Side-chain swaps in an antibody against an HTH cro/C1-type protein

The target was an HTH cro/C1-type domain-containing protein from Eubacteriales, possibly just one domain of it, and the binder was an antibody Fv.

Target sequence: MISWQPFWNLMKERGISTYNLEYEYMLNPAEISRLKHNHNFTMSTLDRYCGLFHCEVKELIVYVPD

Starting design: VH: QVQLQQPGADLVRPGVSVKLSCKASGYDKTNPTINWVKQRPGQGLEWIGMINIVLGKTRLSQKFKDKATLTVDKSSSTAYMQLSSPTSEDSAVYYCARRLIGRRVQVYWGQGTLVTVSA VL: DIVLTQSPASLTVSLGQRATISCRASKSLQYQDLILLEWYQQKPGQPPKLLIYRYSNLASGIPARFSGSGSRTDFTLTINPVEADDVATYYCQQRVSEDPTFGGGTKLEIK

Predicted starting complex, target first:
């Protein structure tokens, strides 16, 4: 599966709360829910998030076998 | 280092729309959102709205939803605020501000643009 | 909308004394375990400067004589001791809603 756990680790490391994601970064609740549940995202979404959070793709997602 | 550049002044005729610029520069690993704030001479601060310069998403105060339009030029990292149908009530200093959000909060302000609406 | 009411509207203190500025919110500023009130200082002809975030955290580069306290709806900015450089207008702002409103401001003067 593709996991967004690296993204959540990055948010914790930077001290960015889910409140900050919604009200400061302007991600809507549906986007935040998709991140929490590891739903599929397009490559263009990954590109935007790398720009938004100034990070590399490997800091957002990882492949977890099983 | 985050810097915000605003023109110092703009003289505007009533009813003629004006577009204010706010150019962002510097490294930033946090929030790309530009906030806009109004201050009439001798008056307090009023939050107008904000725009995410990466996503192009906007949020406006209810008071300004029919007065202000926020846009961004992503290639130049420049945020814009357009004032529609200016009146004397729109004469004010308009600040842009960028918030860096994390374990600490830092806020960087432009120097403000003085808008004067005259007959 | 969340209304922030500051008191007093203006305040005159002697150098070296304590200044206390109040901000009262019409609704709780608590979001989960965060209390999202900020204090700003503005000197004439200058943009505002952040003093305090999350109601009690001192912003970078701000002297320790500034402090913030409060709970849910009632907040206080304290300047102790007051120095000549503190002549300014002080604003609270809430960051809990989609419209982060400011208080009306408090002018601080030295006698």

The site ran along the target's helices and loops from K12 to E31, and also took in R48, G51, L52 and H54. Numbering is sequential along each chain. Every structure and binding effect described here was predicted by computation, not measured. Each mutant was made from and compared with the baseline, the best design up to that point.

1. Light-chain R95→H + E98→D scored far below the baseline. Light-chain R95 had formed a salt bridge with target E24; histidine, shorter and mostly uncharged, kept only the backbone hydrogen bond to target Y19. The shorter aspartate also gave up most of the packing on target Y23. Either loss could have mattered.

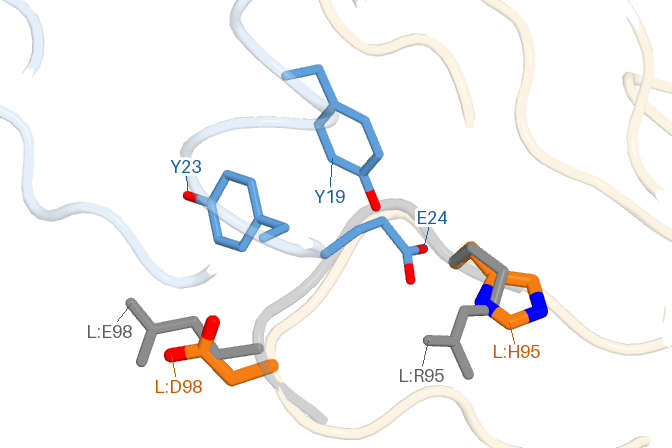
Light-chain R95→H + E98→D near target Y19, Y23 and E24, with old side chains gray, new ones orange and target residues blue. Only one of the repeated predictions is pictured each time, with dashes for its possible hydrogen bonds; a bond that most other predictions lack is treated as absent in the text.

2. With heavy-chain D28→L + P32→A, predicted binding was much weaker. The proline ring had rested against target Y25 and L52, whereas alanine made no lasting contact. Heavy-chain N31 and T33 also lost their hydrogen bonds to the target E24 backbone, suggesting that the rigid proline had helped position its neighbours. Leucine lost the aspartate's faint contact with target H54.

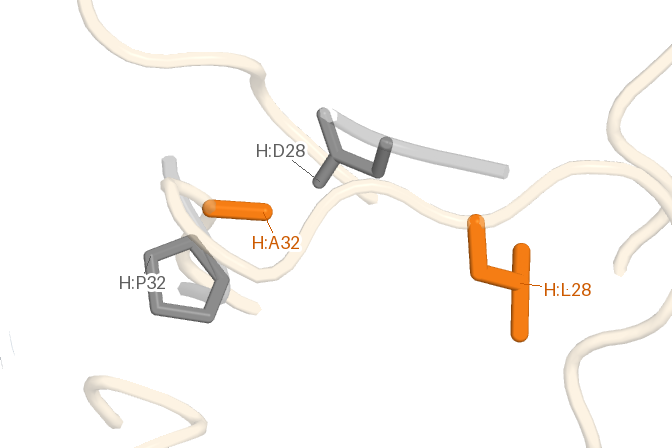
Heavy-chain D28→L + P32→A, with the old binder laid onto the new pose and no target residue close enough to draw.

3. Heavy-chain N31→F + R59→L was predicted to impair binding. The asparagine had packed and hydrogen-bonded at target E24 and Y25; phenylalanine, which has no polar side-chain group, merely brushed Y25. Leucine likewise could not replace the arginine's hydrogen bond to the target Y23 backbone.

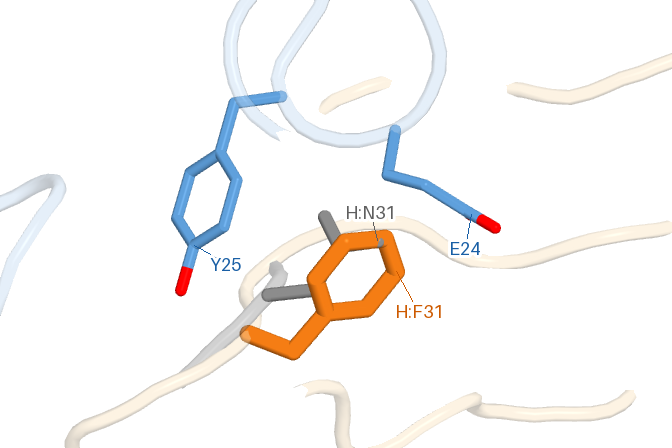
Heavy-chain N31→F beside target E24 and Y25.

4. Predicted binding was reduced by heavy-chain D28→Y + I101→H. Locally, both swaps added contacts: tyrosine packed on target H54, and histidine kept the isoleucine's packing on target N20 and E24 while hydrogen-bonding to both. However, heavy-chain N31 lost contacts with target E24, and heavy-chain K57 lost its salt bridge to target E31. The new contacts apparently did not repay the disturbance.

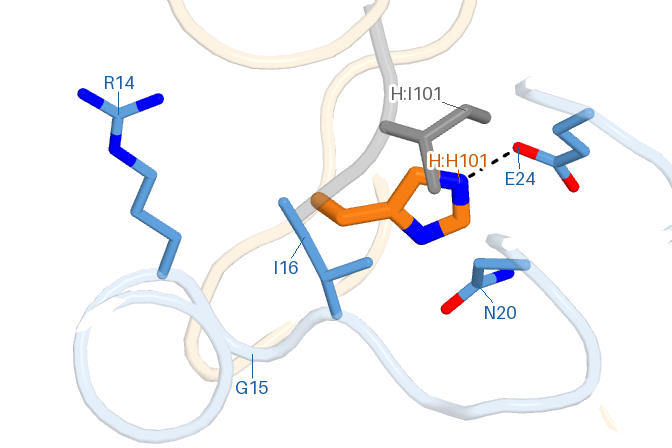
Heavy-chain I101→H among target R14, G15, I16, N20 and E24.

5. Heavy-chain G102→A + light-chain R95→E scored far below the baseline. The complex could not be modelled reliably, so any explanation is tentative. Glutamate would put a negative charge where arginine had paired with target E24, and alanine might crowd the spot where glycine had skimmed target R14, G15 and I16.

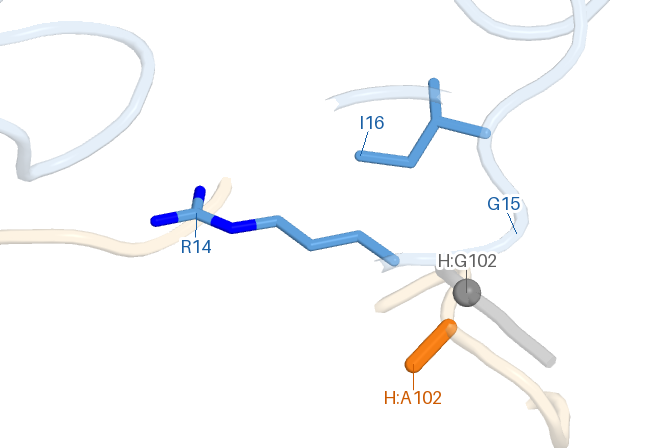
Heavy-chain G102→A laid onto the earlier design's pose, near target R14, G15 and I16.

6. For heavy-chain G102→R + light-chain Y31→W, predicted binding was much weaker. Tryptophan packed on target Y19 as tyrosine had, and the arginine's backbone hydrogen-bonded to that of target R14. Yet heavy-chain N31 lost its packing on target E24 and Y25 and a hydrogen bond to the E24 backbone. The added bulk may have shifted the fit.

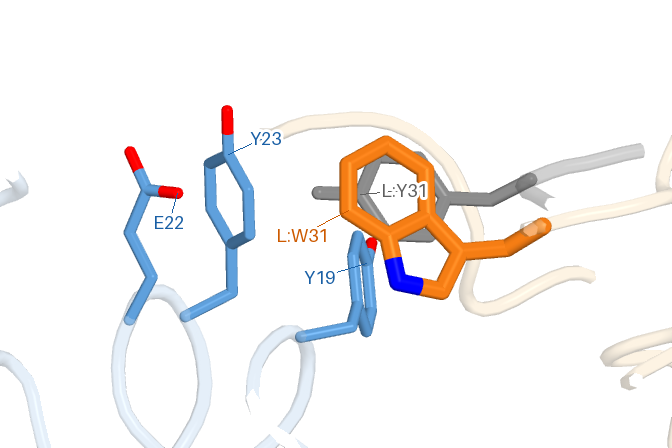
Light-chain Y31→W beside target Y19, E22 and Y23.

7. Heavy-chain D28→H + R99→Y was predicted to impair binding. Histidine stayed as marginal at target H54 as aspartate had been. The arginine had packed against target E24 and formed a salt bridge with it, while tyrosine held no steady contact. Removing a positive partner of E24 was the likelier cause.

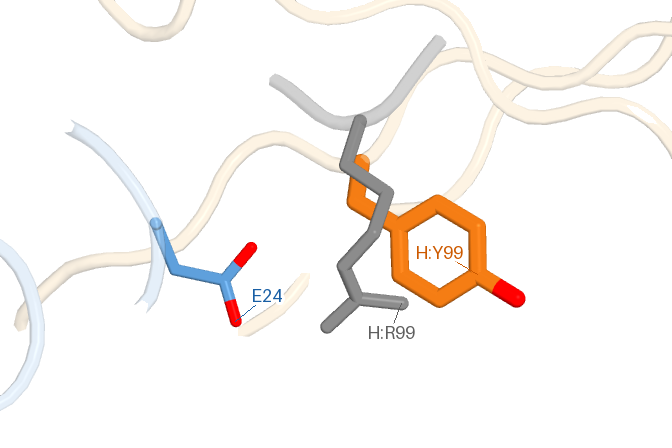
Heavy-chain R99→Y near target E24.

8. Heavy-chain R103→K + light-chain Q32→S scored above the baseline and was carried forward. Lysine kept the hydrogen bonds to the backbone of target E13 and R14 but dropped the one to K12. Serine lost the glutamine's faint contact with target T18, and light-chain V96 gained a backbone hydrogen bond to target Y19. The smaller side chains may have let the loops settle, though neither swap was tested alone.

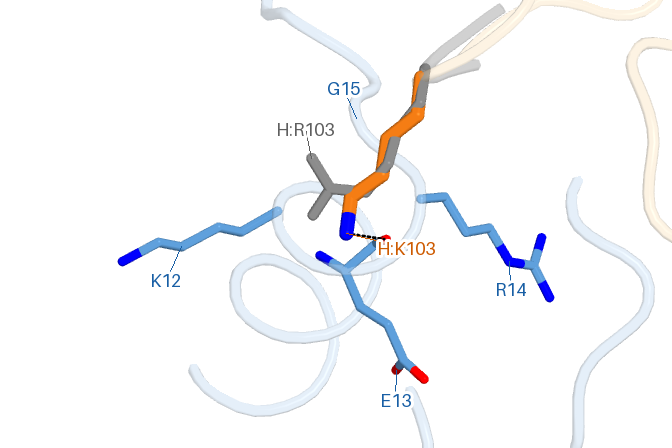
Heavy-chain R103→K beside target K12, E13, R14 and G15.

9. Predicted binding was essentially unchanged by light-chain Y31→R + I35→L, and the baseline stayed. Arginine packed on target Y19 as tyrosine had, plausibly because its flat guanidinium group can also lie against a ring. Neither isoleucine nor leucine engaged the target.

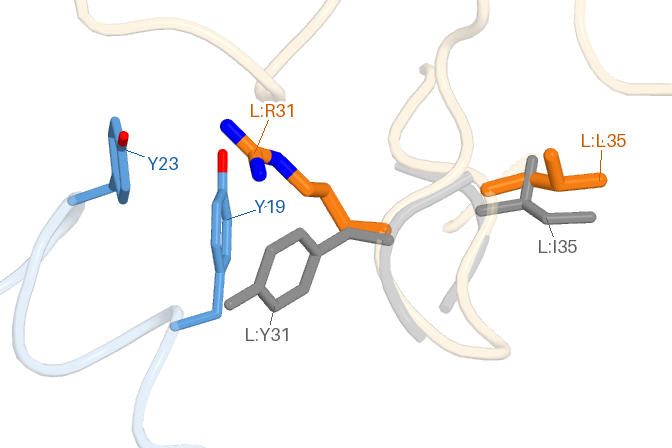
Light-chain Y31→R + I35→L near target Y19 and Y23.

10. With light-chain Y31→R + V96→A, predicted binding was improved, and this mutant became the baseline. The arginine now packed on both target Y19 and Y23. Alanine lost the valine's backbone hydrogen bond to Y19, and light-chain L36 and R95 also loosened from that residue. Meanwhile, heavy-chain R59 gained packing on target M26 and a hydrogen bond to the target E22 backbone. Since the same arginine had brought no gain in mutant 9, the smaller alanine probably contributed, alone or in concert with it.

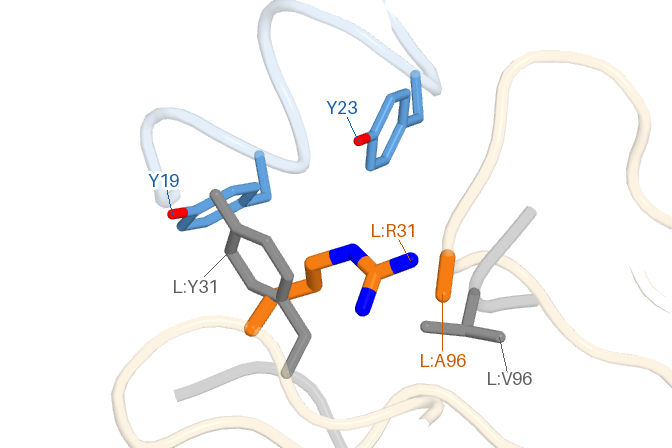
Light-chain Y31→R + V96→A beside target Y19 and Y23.

11. Heavy-chain D28→T + light-chain R95→Y scored below the new baseline. Threonine lost the backbone hydrogen bond that the aspartate by now made to target H54. Tyrosine gained a backbone hydrogen bond to target Y19 but gave up the salt bridge to target E24, and heavy-chain R99 stopped packing on E24. A neutral ring seemed a poor substitute for the charge.

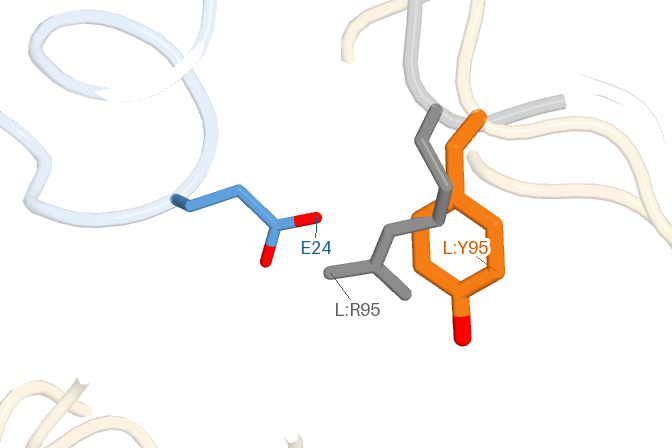
Light-chain R95→Y near target E24.

12. Predicted binding was weaker with heavy-chain T58→Q + R59→D. Glutamine, like threonine, only grazed target M26. The short aspartate lost the arginine's packing on M26 and its hydrogen bond to the target E22 backbone. Heavy-chain K57 also lost its salt bridge to target E31, perhaps because an acid now sat nearby.

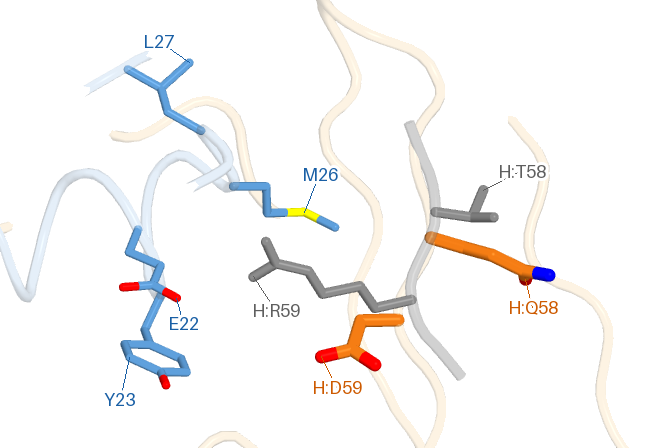
Heavy-chain T58→Q + R59→D near target E22, Y23, M26 and L27.

13. Light-chain L36→E + R95→Y was predicted to impair binding severely. Tyrosine packed on target E24 but could not form a salt bridge. Glutamate, replacing a leucine at the fringe of target Y19, hydrogen-bonded to target N20 but brought its negative charge close to E24. That repulsion may explain why the drop was larger than in mutant 11, which carried the same tyrosine.

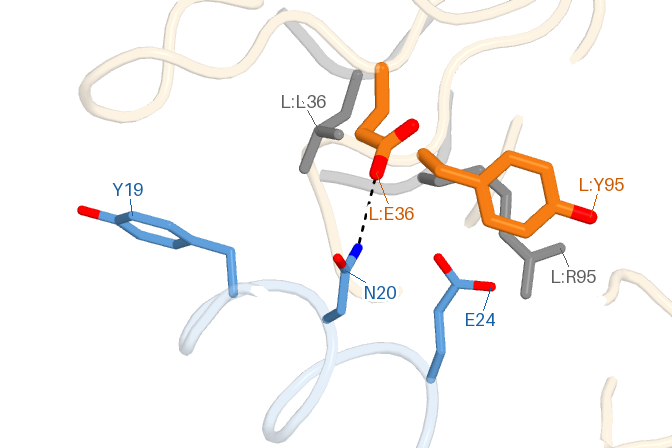
Light-chain L36→E + R95→Y beside target Y19, N20 and E24.

14. Heavy-chain D28→N + light-chain R31→V scored below the baseline. Asparagine lost the backbone hydrogen bond to target H54. Valine still packed on target Y19 but lacked the arginine's reach to Y23, and heavy-chain R99 lost its packing on target E24. These losses could not be separated.

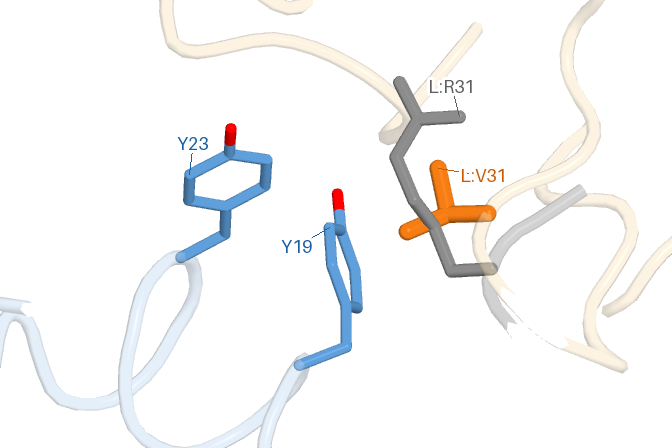
Light-chain R31→V beside target Y19 and Y23.

15. Heavy-chain R59→Y + light-chain L36→F left predicted binding about the same, so it was not adopted. Tyrosine lost the hydrogen bond to target E22 but kept the packing on target M26, which leucine and aspartate had not managed there. Phenylalanine added packing on target Y19, while light-chain R31 slipped off target Y23. Gains and losses may have cancelled.

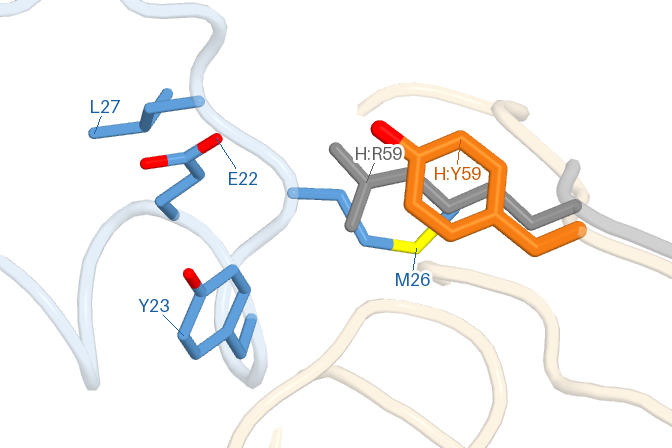
Heavy-chain R59→Y near target E22, Y23, M26 and L27.

16. Predicted binding was sharply reduced with heavy-chain P32→N + light-chain R95→T. Asparagine traded the proline's packing on target Y25 and L52 for a hydrogen bond to the L52 backbone, probably a poor exchange on a hydrophobic patch. Threonine, short and neutral, lost the salt bridge to target E24.

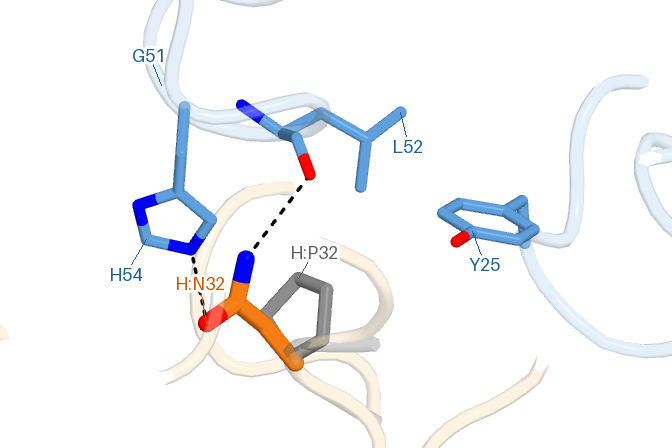
Heavy-chain P32→N among target Y25, G51, L52 and H54.

17. Heavy-chain N52→G + G102→F scored far below the baseline. Removing the asparagine side chain removed its hydrogen bond to the target Y25 backbone. Phenylalanine packed on target R14, which glycine had only skimmed, but heavy-chain D28 and N31 lost hydrogen bonds to target H54 and E24, respectively. As in mutants 5 and 6, the loop may have needed glycine's small size or flexibility.

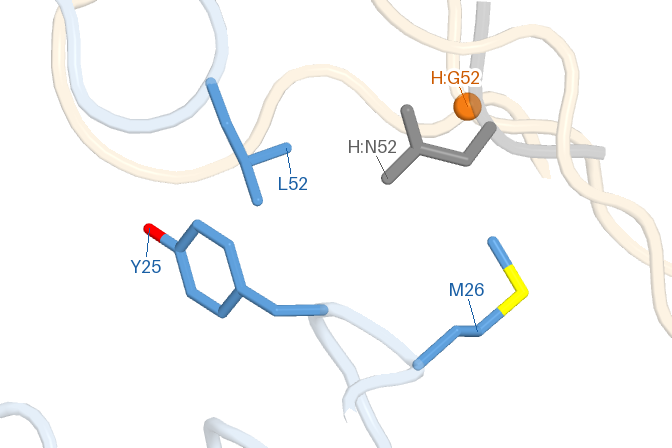
Heavy-chain N52→G near target Y25, M26 and L52.

18. With heavy-chain T30→M + V54→L, predicted binding was about level, and the baseline was retained. Leucine covered target G51 and L52 as valine had, and methionine lost only a faint contact with target H54. Light-chain R31 again left target Y23, suggesting that this contact was dispensable.

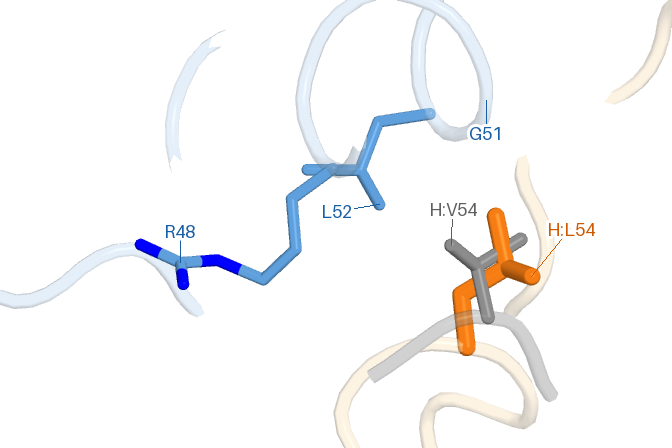
Heavy-chain V54→L beside target R48, G51 and L52.

The best design overall was mutant 10, which carried heavy-chain R103→K and light-chain Y31→R + Q32→S + V96→A. It scored above the starting design, and its interface was predicted with confidence.

Final design: VH: QVQLQQPGADLVRPGVSVKLSCKASGYDKTNPTINWVKQRPGQGLEWIGMINIVLGKTRLSQKFKDKATLTVDKSSSTAYMQLSSPTSEDSAVYYCARRLIGKRVQVYWGQGTLVTVSA VL: DIVLTQSPASLTVSLGQRATISCRASKSLQRSDLILLEWYQQKPGQPPKLLIYRYSNLASGIPARFSGSGSRTDFTLTINPVEADDVATYYCQQRASEDPTFGGGTKLEIK

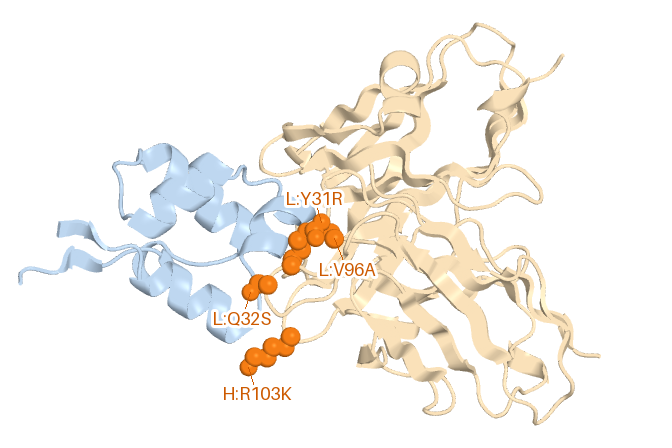
The whole final complex, with the target pale blue, the binder pale orange and side chains that differ from the start as orange spheres.

Because the swaps came in pairs, the lessons for single positions remain inferences. Above all, the predictions favored positive charge around target E24, supplied by heavy-chain R99 and light-chain R95. They also favored small polar side chains at heavy-chain N31, T33 and N52, which hydrogen-bonded to the backbone of target E24 and Y25.

The hydrophobic surface at target Y25, G51 and L52 suited heavy-chain P32 and L55, with valine or leucine at heavy-chain 54. Target M26 was covered by heavy-chain M50, K57 and a large side chain at 59, either arginine or tyrosine, and K57 also paired with target E31. Target Y19 accepted tyrosine or arginine at light-chain 31, and the best design had small residues at light-chain 32 and 96 and lysine at heavy-chain 103.

The predictions argued against placing an acid near target E24, removing either arginine that paired with it, or replacing heavy-chain P32 or G102. Every mutant that replaced heavy-chain D28 also scored lower, although its partner swap could have been responsible. New local contacts were generally not favored when they came at the expense of the network around target E24 and Y25.